# Binder and coat protein: which side chains suit this surface?

The target is a coat protein from Steitzviridae, and the binder is a 76-residue minibinder.

Target sequence: MFADPQTITLDGAGGTAKNLVKINQDNYGSEYYLADADGLSEYRLKIRHSKETVKAGANPVDRHNVELTQYVYPTTAVPNGRTRQIYVVLRMEPGDSLTAAEDLFEALPHWLTDANSIKLLGWES

Starting binder sequence: SEDEAMRELFENRLRQLREILELIERNNDDPDAREKKREIIDMDKQAFMRFAEREGMDDPELIENYQRQYEELADA

Folding the sequences together gives this model.
């Protein structure tokens, strides 16, 4: 069970901690919310698990989705506001190695260093 | 106008807040549901009041009216 609240930290270690409070829970997912005290943004963290539709002859696939959304409130300069969103989906077969799945899941966040993120925003590939 | 835009923004935030409170009521097995609703209302009020100050909202009666609406939600 994930804790309530969930903490995200902008700008990594030593950055600004944001505590998102659980606002929704069902059998396969949850949602957390923060209206930031600085009055600039709100955040949503969504966690959801699902099973993909299996075609005959195919292996079953489980999906584990984590989505973080920042909504930047409208201002005179940006009258429609802005949405920023990042998400990760781990797809794996039921009963596969949890250790192998965890290792892969953690690899991508570890690769998303400041340097690599800046290159991505600069359209490098 | 700036006043109309700010009023619309505020009304949209109240509508979103009511939707969140409904989610908490429908899906909450937590015995502290009322306390969580108060926490959500207070954080949204604080965020909006800081935003309004930053954007130069200078109608004290309008600000007081919206603050009253937040308190009415907390008391419901």
């Amino acid at each position: 069970m994930f804790a309530d609240p969930q903490t995200i930290t902008l700008d990594g270690a030593g950055g600004t901690a944001k505590n998102l409070v659980k606002i929704n829970q069902d059998n396969y997912g949850s949602e957390y919310y923060l209206a930031d005290a600085d009055g600039l943004s709100e955040y949503r963290l969504k966690i959801r698990h699902s099973k993909e539709t299996v075609k005959a002859g195919a292996n079953p696939v489980d999906r584990h989705n984590v989505e973080l959304t920042q909504y930047v409130y409208p201002t005179t300069a940006v009258p429609n506001g802005r949405t920023r969103q990042i998400y990760v989906v781990l797809r794996m077969e039921p009963g596969d190695s949890l250790t192998a799945a965890e290792d892969l899941f953690e690899a991508l966040p570890h690769w998303l260093t400041d340097a690599n993120s800046i290159k991505l925003l600069g359209w490098e590939s | 106008s700036e006043d109309e835009a700010m009023r619309e923004l505020f009304e949209n935030r109240l509508r979103q807040l009511r939707e969140i409170l409904e989610l908490i009521e429908r899906n909450n097995d937590d015995p502290d549901a009322r306390e969580k609703k108060r926490e959500i209302i207070d954080m949204d009020k604080q965020a909006f009041m800081r935003f309004a100050e930053r954007e130069g909202m200078d109608d004290p009666e309008l600000i007081e009216n919206y603050q009253r609406q937040y308190e009415e939600l907390a008391d419901a």

Every structure and every outcome below is a computed prediction of how good the interface looks, and no experiment stands behind any of it.

## 1. What do two larger aromatic side chains do at I40→F/F51→W?

Computed binding goes down sharply with this pair, so the starting design remains the running best. Both positions are on the binder's helix 2. Before the change, I40 lies against V21 in a target strand, while F51 meets G39, Y73 and P74 in target loops. Afterwards the model finds no placement it can trust, so the new contacts cannot be read. The added bulk may be hard to accommodate, but the pair does not show which mutation does the harm.

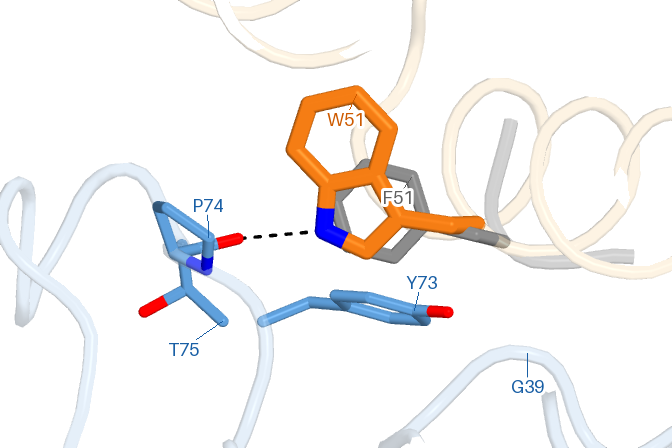
F51→W beside target residues G39, Y73, P74 and T75, with the old side chain in gray, the new one in orange and the target's residues in blue. In every panel, a dashed line is a polar contact in that particular model; only those that persist from model to model count as bonds in the text.

## 2. Can a charged residue stand in for the ring at F51→R?

Computed binding stays about level, and the mutation is not carried forward. F51 touches the target's G39, Y73 and P74, whereas R51 keeps only Y73. Elsewhere, the binder's R13 gains a hydrogen bond to target Y33, and the side chain of R54 gains one to the backbone of G39. These gains possibly offset the contact lost at position 51.

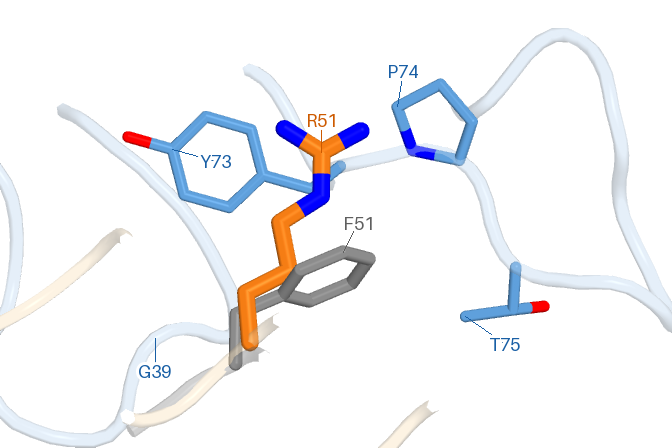
F51→R beside target residues G39, Y73, P74 and T75.

## 3. What does a ring bring to helix 1 at L9→F?

This mutation is predicted to improve binding, and L9→F joins the running best. L9 rests on the target's P74; F9 keeps that contact and adds Y73. Other binder residues gain contacts too: R13 hydrogen-bonds to Y33, D44 lies against Y33, and Q46 reaches A37. The likely benefit is that a broad aromatic ring offers more surface to Y73 and P74 than leucine does.

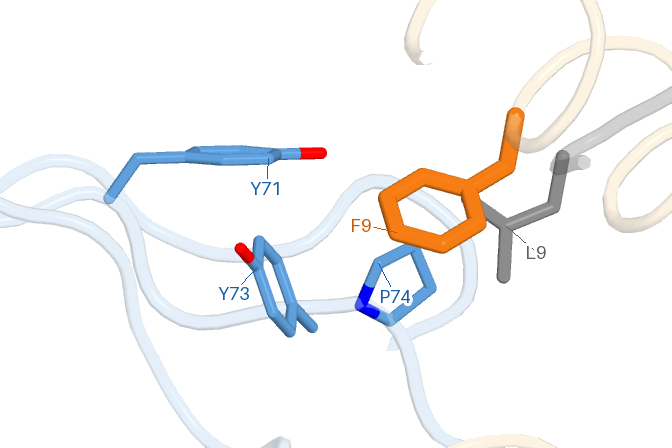
L9→F beside target residues Y71, Y73 and P74.

## 4. How do a charge and a hydroxyl fare together at Q16→R/A47→S?

Computed binding goes up, and both mutations are carried forward. On helix 1, Q16 hydrogen-bonds to the target's E42 and R44; R16 forms a salt bridge with E42 instead. On helix 2, S47 keeps A47's contact with A35, and its side chain adds a hydrogen bond to the backbone of D36. The binder's R13 loses its own links to Y33 and E42, so the gain is not free. Positive R16 probably suits acidic E42, but the credit cannot be divided between the two mutations.

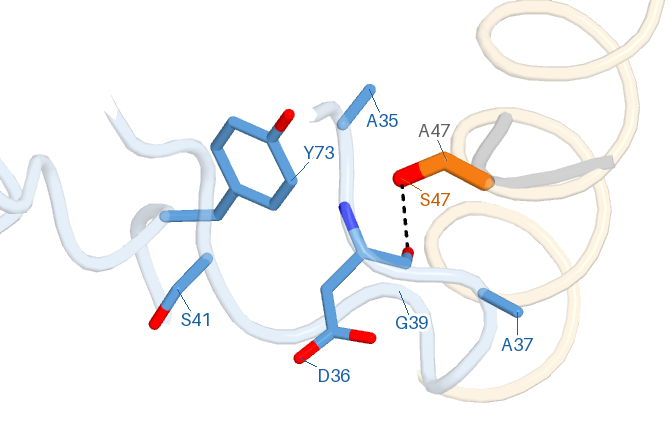
A47→S beside target residues A35, D36, A37, G39, S41 and Y73.

## 5. Can new contacts at one position cover for another at R16→Q/L23→Y?

The pair is predicted to impair binding severely, and the running best keeps R16 and L23. Both residues are on helix 1. Q16 gives up the salt bridge with the target's E42 for a hydrogen bond to R44. Y23 looks busier than L23, which touches only N24: it meets I23, N24 and Q25, and its side chain hydrogen-bonds to the backbone of Q25. Meanwhile the binder's I24 loses its contact with target I23. Losing the charge pair at E42 may contribute, though the two mutations cannot be separated here.

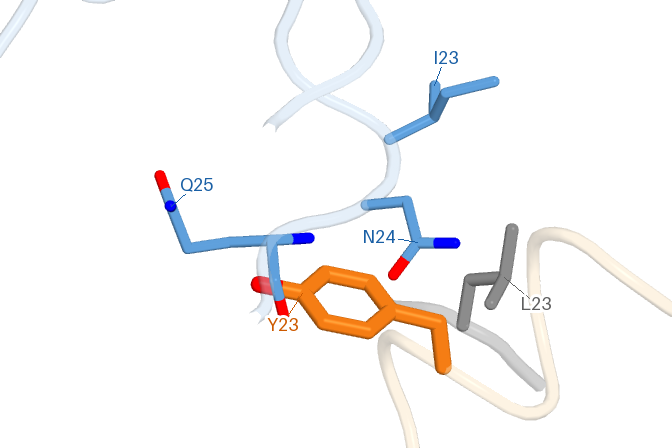
L23→Y beside target residues I23, N24 and Q25.

## 6. What if a greasy side chain turns polar at M43→Q?

Computed binding drops steeply, and M43 stays. This helix 2 residue lies against the target's Y33, L34 and A35, but Q43 only grazes A35. Around it, the binder's I40 moves from V21 to Y33, and R50 loses D38 and G39. A polar amide is probably a poorer match than methionine for this largely hydrophobic patch.

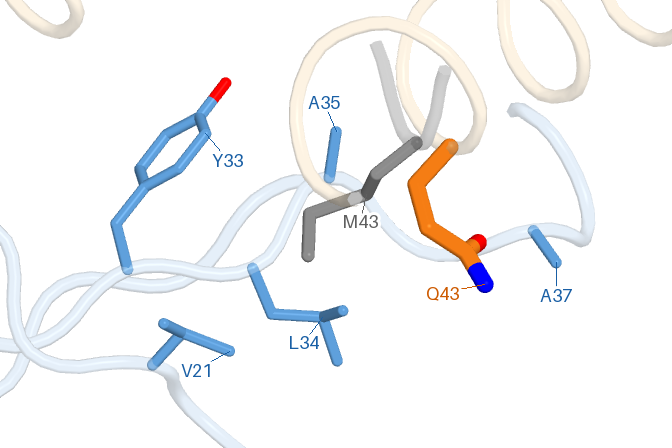
M43→Q beside target residues V21, Y33, L34, A35 and A37.

## 7. What do a hydroxyl and a larger ring do at F9→Y/S47→H?

The pair is predicted to impair binding, so F9 and S47 remain. Y9 holds on to the target's P74 but loses Y73. H47 touches Y73, giving up both A35 and the hydrogen bond to the backbone of D36. The whole binder also shifts on the target: R13 trades its hydrogen bond to Y73 for a salt bridge with E42, M43 leaves Y33, and R16 ends up near the like-charged R44. Histidine may be too large for a site that accepts alanine and serine, but the two mutations are not tested apart.

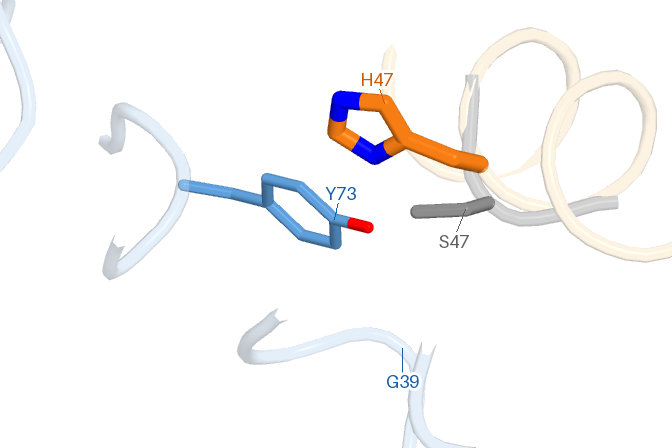
S47→H beside target residues G39 and Y73, with the old binder laid onto the new pose.

## 8. Does lysine serve as well at R54→K/E55→K?

Computed binding hardly moves, and neither mutation is adopted. Both positions are towards the end of helix 2. K54 preserves what R54 does, with a side-chain hydrogen bond to the backbone of the target's D38 and contact with L40. K55, like E55 before it, makes only slight contact with P74, T75 and T76. Lysine keeps arginine's positive charge at position 54, which plausibly helps explain the steady result.

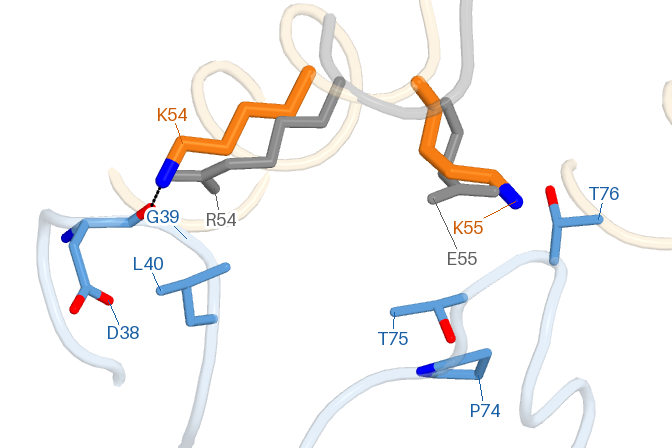
R54→K/E55→K beside target residues D38, G39, L40, P74, T75 and T76.

## 9. Can an aromatic ring replace the charge at R16→Y?

It is predicted to impair binding badly, and R16 is retained. The salt bridge from R16 to the target's E42 disappears, leaving Y16 in only marginal contact with E42 and R44. The side chain of R54 gains a hydrogen bond to the backbone of G39, but that does not rescue the result. Tyrosine has no positive charge to pair with E42, a likely part of the loss. This time position 16 changes alone.

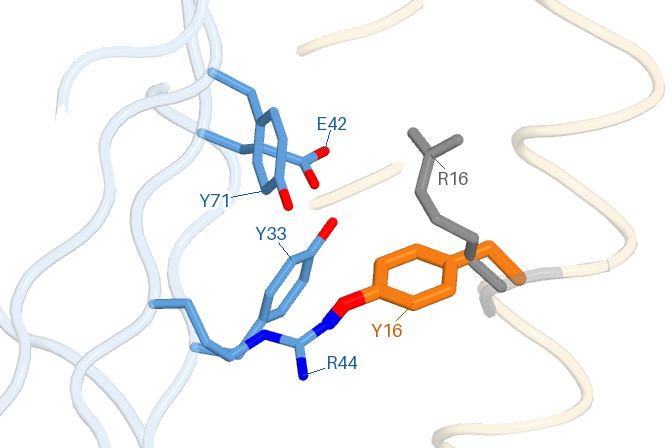
R16→Y beside target residues Y33, E42, R44 and Y71.

## 10. What can a loop residue contribute at N28→F?

Computed binding goes up, and N28→F enters the running best. N28, in a loop of the binder, has no lasting contact with the target. F28 covers K22 and I23 on a target strand. Nearby, the binder's I20 gains contact with R44, and K36 with K22. A large hydrophobic ring probably makes better use of the surface around I23 than a small polar side chain can.

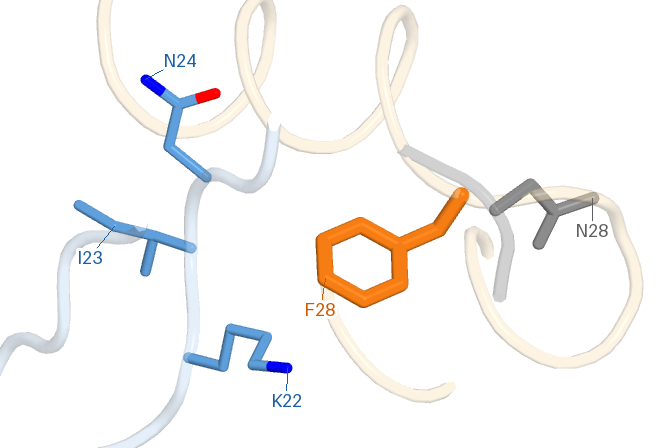
N28→F beside target residues K22, I23 and N24.

## 11. Is a small side chain enough at F51→T?

Computed binding goes down, and F51 stays in place. In the current running best, F51 touches the target's G39 and Y73. T51 keeps G39 and adds a side-chain hydrogen bond to its backbone, but loses Y73. Threonine is probably too small to replace the phenylalanine's contact there.

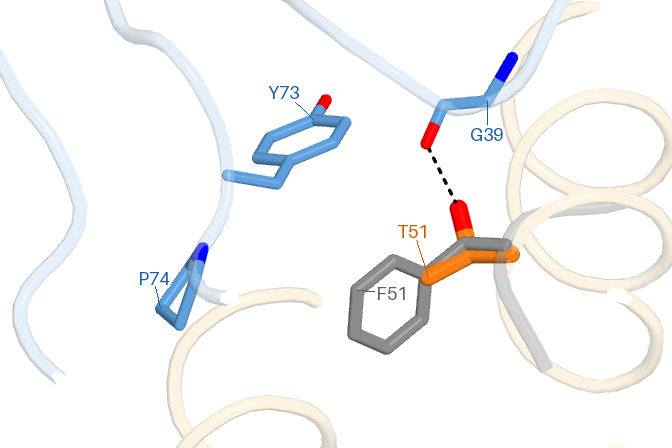
F51→T beside target residues G39, Y73 and P74.

## 12. Does the shape of a greasy side chain matter at I24→L?

Leucine is predicted to impair binding, so I24 remains. Both side chains, on helix 1, touch the target's I23. The changes lie elsewhere: D44 gains a hydrogen bond to Y33, I20 loses R44, and E39 loses V21. The contacts at position 24 itself do not explain the decline.

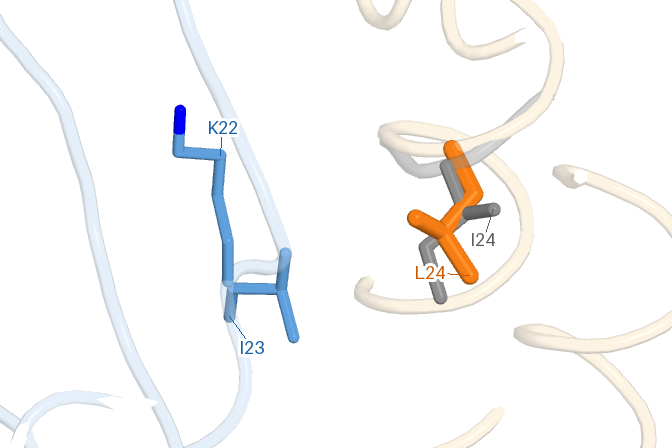
I24→L beside target residues K22 and I23.

## 13. What follows a reversal of charge at K36→E?

Computed binding goes down, and K36 is kept. This helix 2 lysine forms a salt bridge with the target's D4, touches V21 and K22, and hydrogen-bonds through its side chain to the backbone of K22. E36 loses all of these and sits near D4. Two negative charges at close range probably repel. The binder's N27 gains contact with Q25, but I24 loses I23 and F28 loses K22.

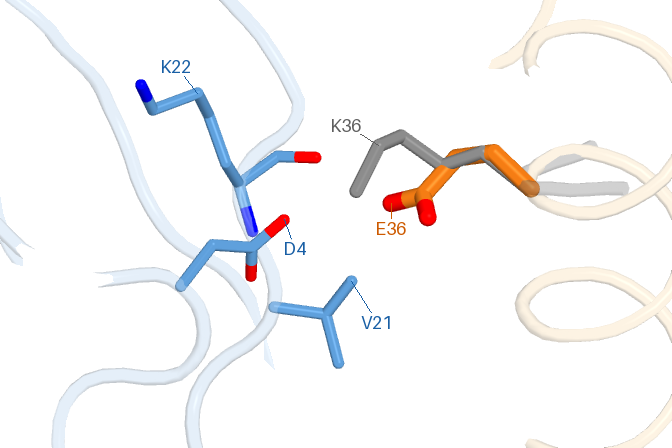
K36→E beside target residues D4, V21 and K22.

## 14. How much polarity does this corner take at I24→N/F28→Y?

The pair is predicted to impair binding, and the running best is unchanged. The binder's N24 loses the side-chain contact with target I23, leaving a hydrogen bond between the two backbones. Y28 makes no lasting contact, where F28 covers K22 and I23. K36 also loses K22, and I40 loses V21. Added polarity probably suits the surface around I23 poorly, though the pair cannot say which mutation matters more.

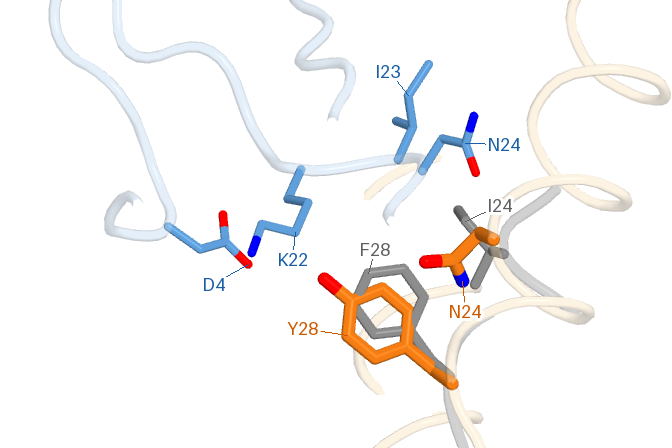
I24→N/F28→Y beside target residues D4, K22, I23 and N24.

## 15. What does a trim beside a neutral amide do at I40→V/D44→Q?

Computed binding goes up, and both mutations are carried forward. On helix 2, I40 touches the target's V21 and I23, while the smaller V40 meets Y33. D44 barely reaches Y33 and A35; Q44 hydrogen-bonds to Y33 and Y73 and lies against A35. On helix 1, N12 gains a hydrogen bond to Y71, and R13 exchanges its bond to Y73 for one to the backbone of G39. Glutamine's longer side chain may reach the two tyrosines better, but the shares of the two mutations remain unknown.

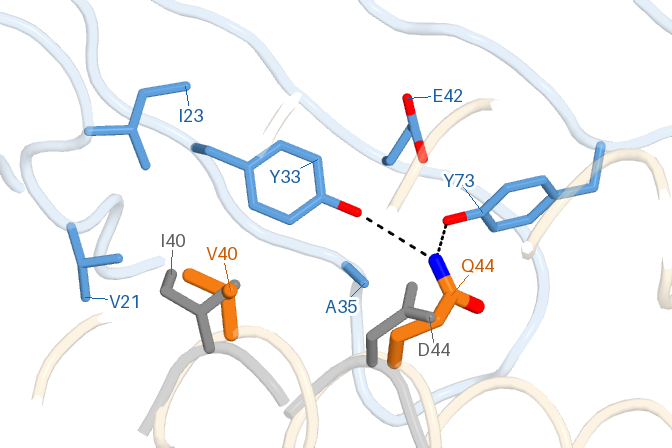
I40→V/D44→Q beside target residues V21, I23, Y33, A35, E42 and Y73.

## 16. What do a wider ring and a shorter acid do at F51→W/E55→D?

Computed binding falls heavily, and neither mutation is kept. W51 holds the target's G39, swaps T75 for Y73, and adds a side-chain hydrogen bond to the backbone of P74. D55 loses E55's hydrogen bond to T76, perhaps because aspartate is shorter. On helix 1, N12 loses its bond to Y71 and R13 its bond to the backbone of G39. Which mutation does more damage is unresolved.

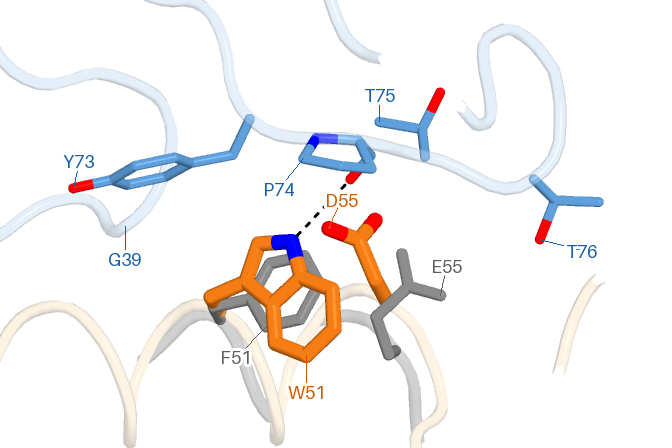
F51→W/E55→D beside target residues G39, Y73, P74, T75 and T76.

## Where does the binder end up?

The best design overall is the one reached with I40→V/D44→Q. It also carries L9→F, Q16→R, A47→S and N28→F, and its predicted binding is far better than the starting design's.

Final binder sequence: SEDEAMREFFENRLRRLREILELIERNFDDPDAREKKREVIDMQKQSFMRFAEREGMDDPELIENYQRQYEELADA

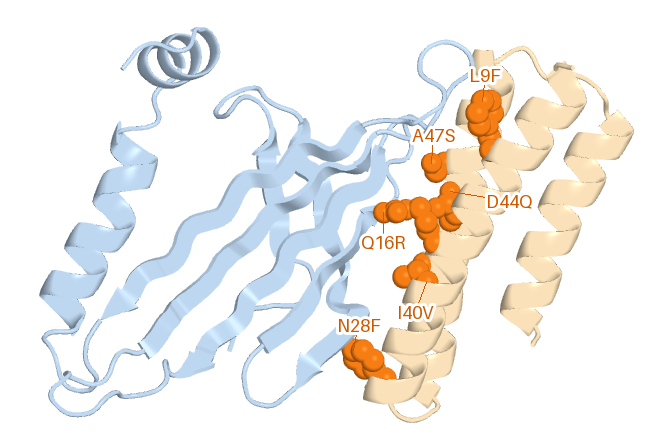
The whole final complex, with the target in pale blue, the binder in pale orange, and the side chains that differ from the start as orange spheres.

## What does this target want from a binder?

The predictions favor hydrophobic side chains over the target's nonpolar patches. M43 belongs against V21, Y33, L34 and A35, and glutamine there is costly. F28 covers K22 and I23, next to I24, where even leucine scores worse. F9 suits the loop at P74 to T76.

Charge should answer charge. R16 pairs with E42, and tyrosine in its place does badly; K36 pairs with D4, and glutamate there is unfavorable. At position 54, arginine or lysine can hold the backbone of D38, although lysine was tried only alongside a change at 55.

Size needs care at position 51. Phenylalanine is the safest choice: arginine was neutral in the starting design, threonine was worse, and tryptophan appeared only in pairs that did badly. Position 47 seems to prefer a small residue, with serine able to bond to the backbone of D36; histidine's poor showing came alongside F9→Y.

Q44 offers hydrogen bonds to Y33 and Y73, but its benefit arrived together with V40. More contacts alone are no guarantee, as the pairs containing Y23 and W51 show. What the predictions favor is a greasy core, matched charges at E42 and D4, and polar side chains where they can bond to the tyrosines or the loop backbone.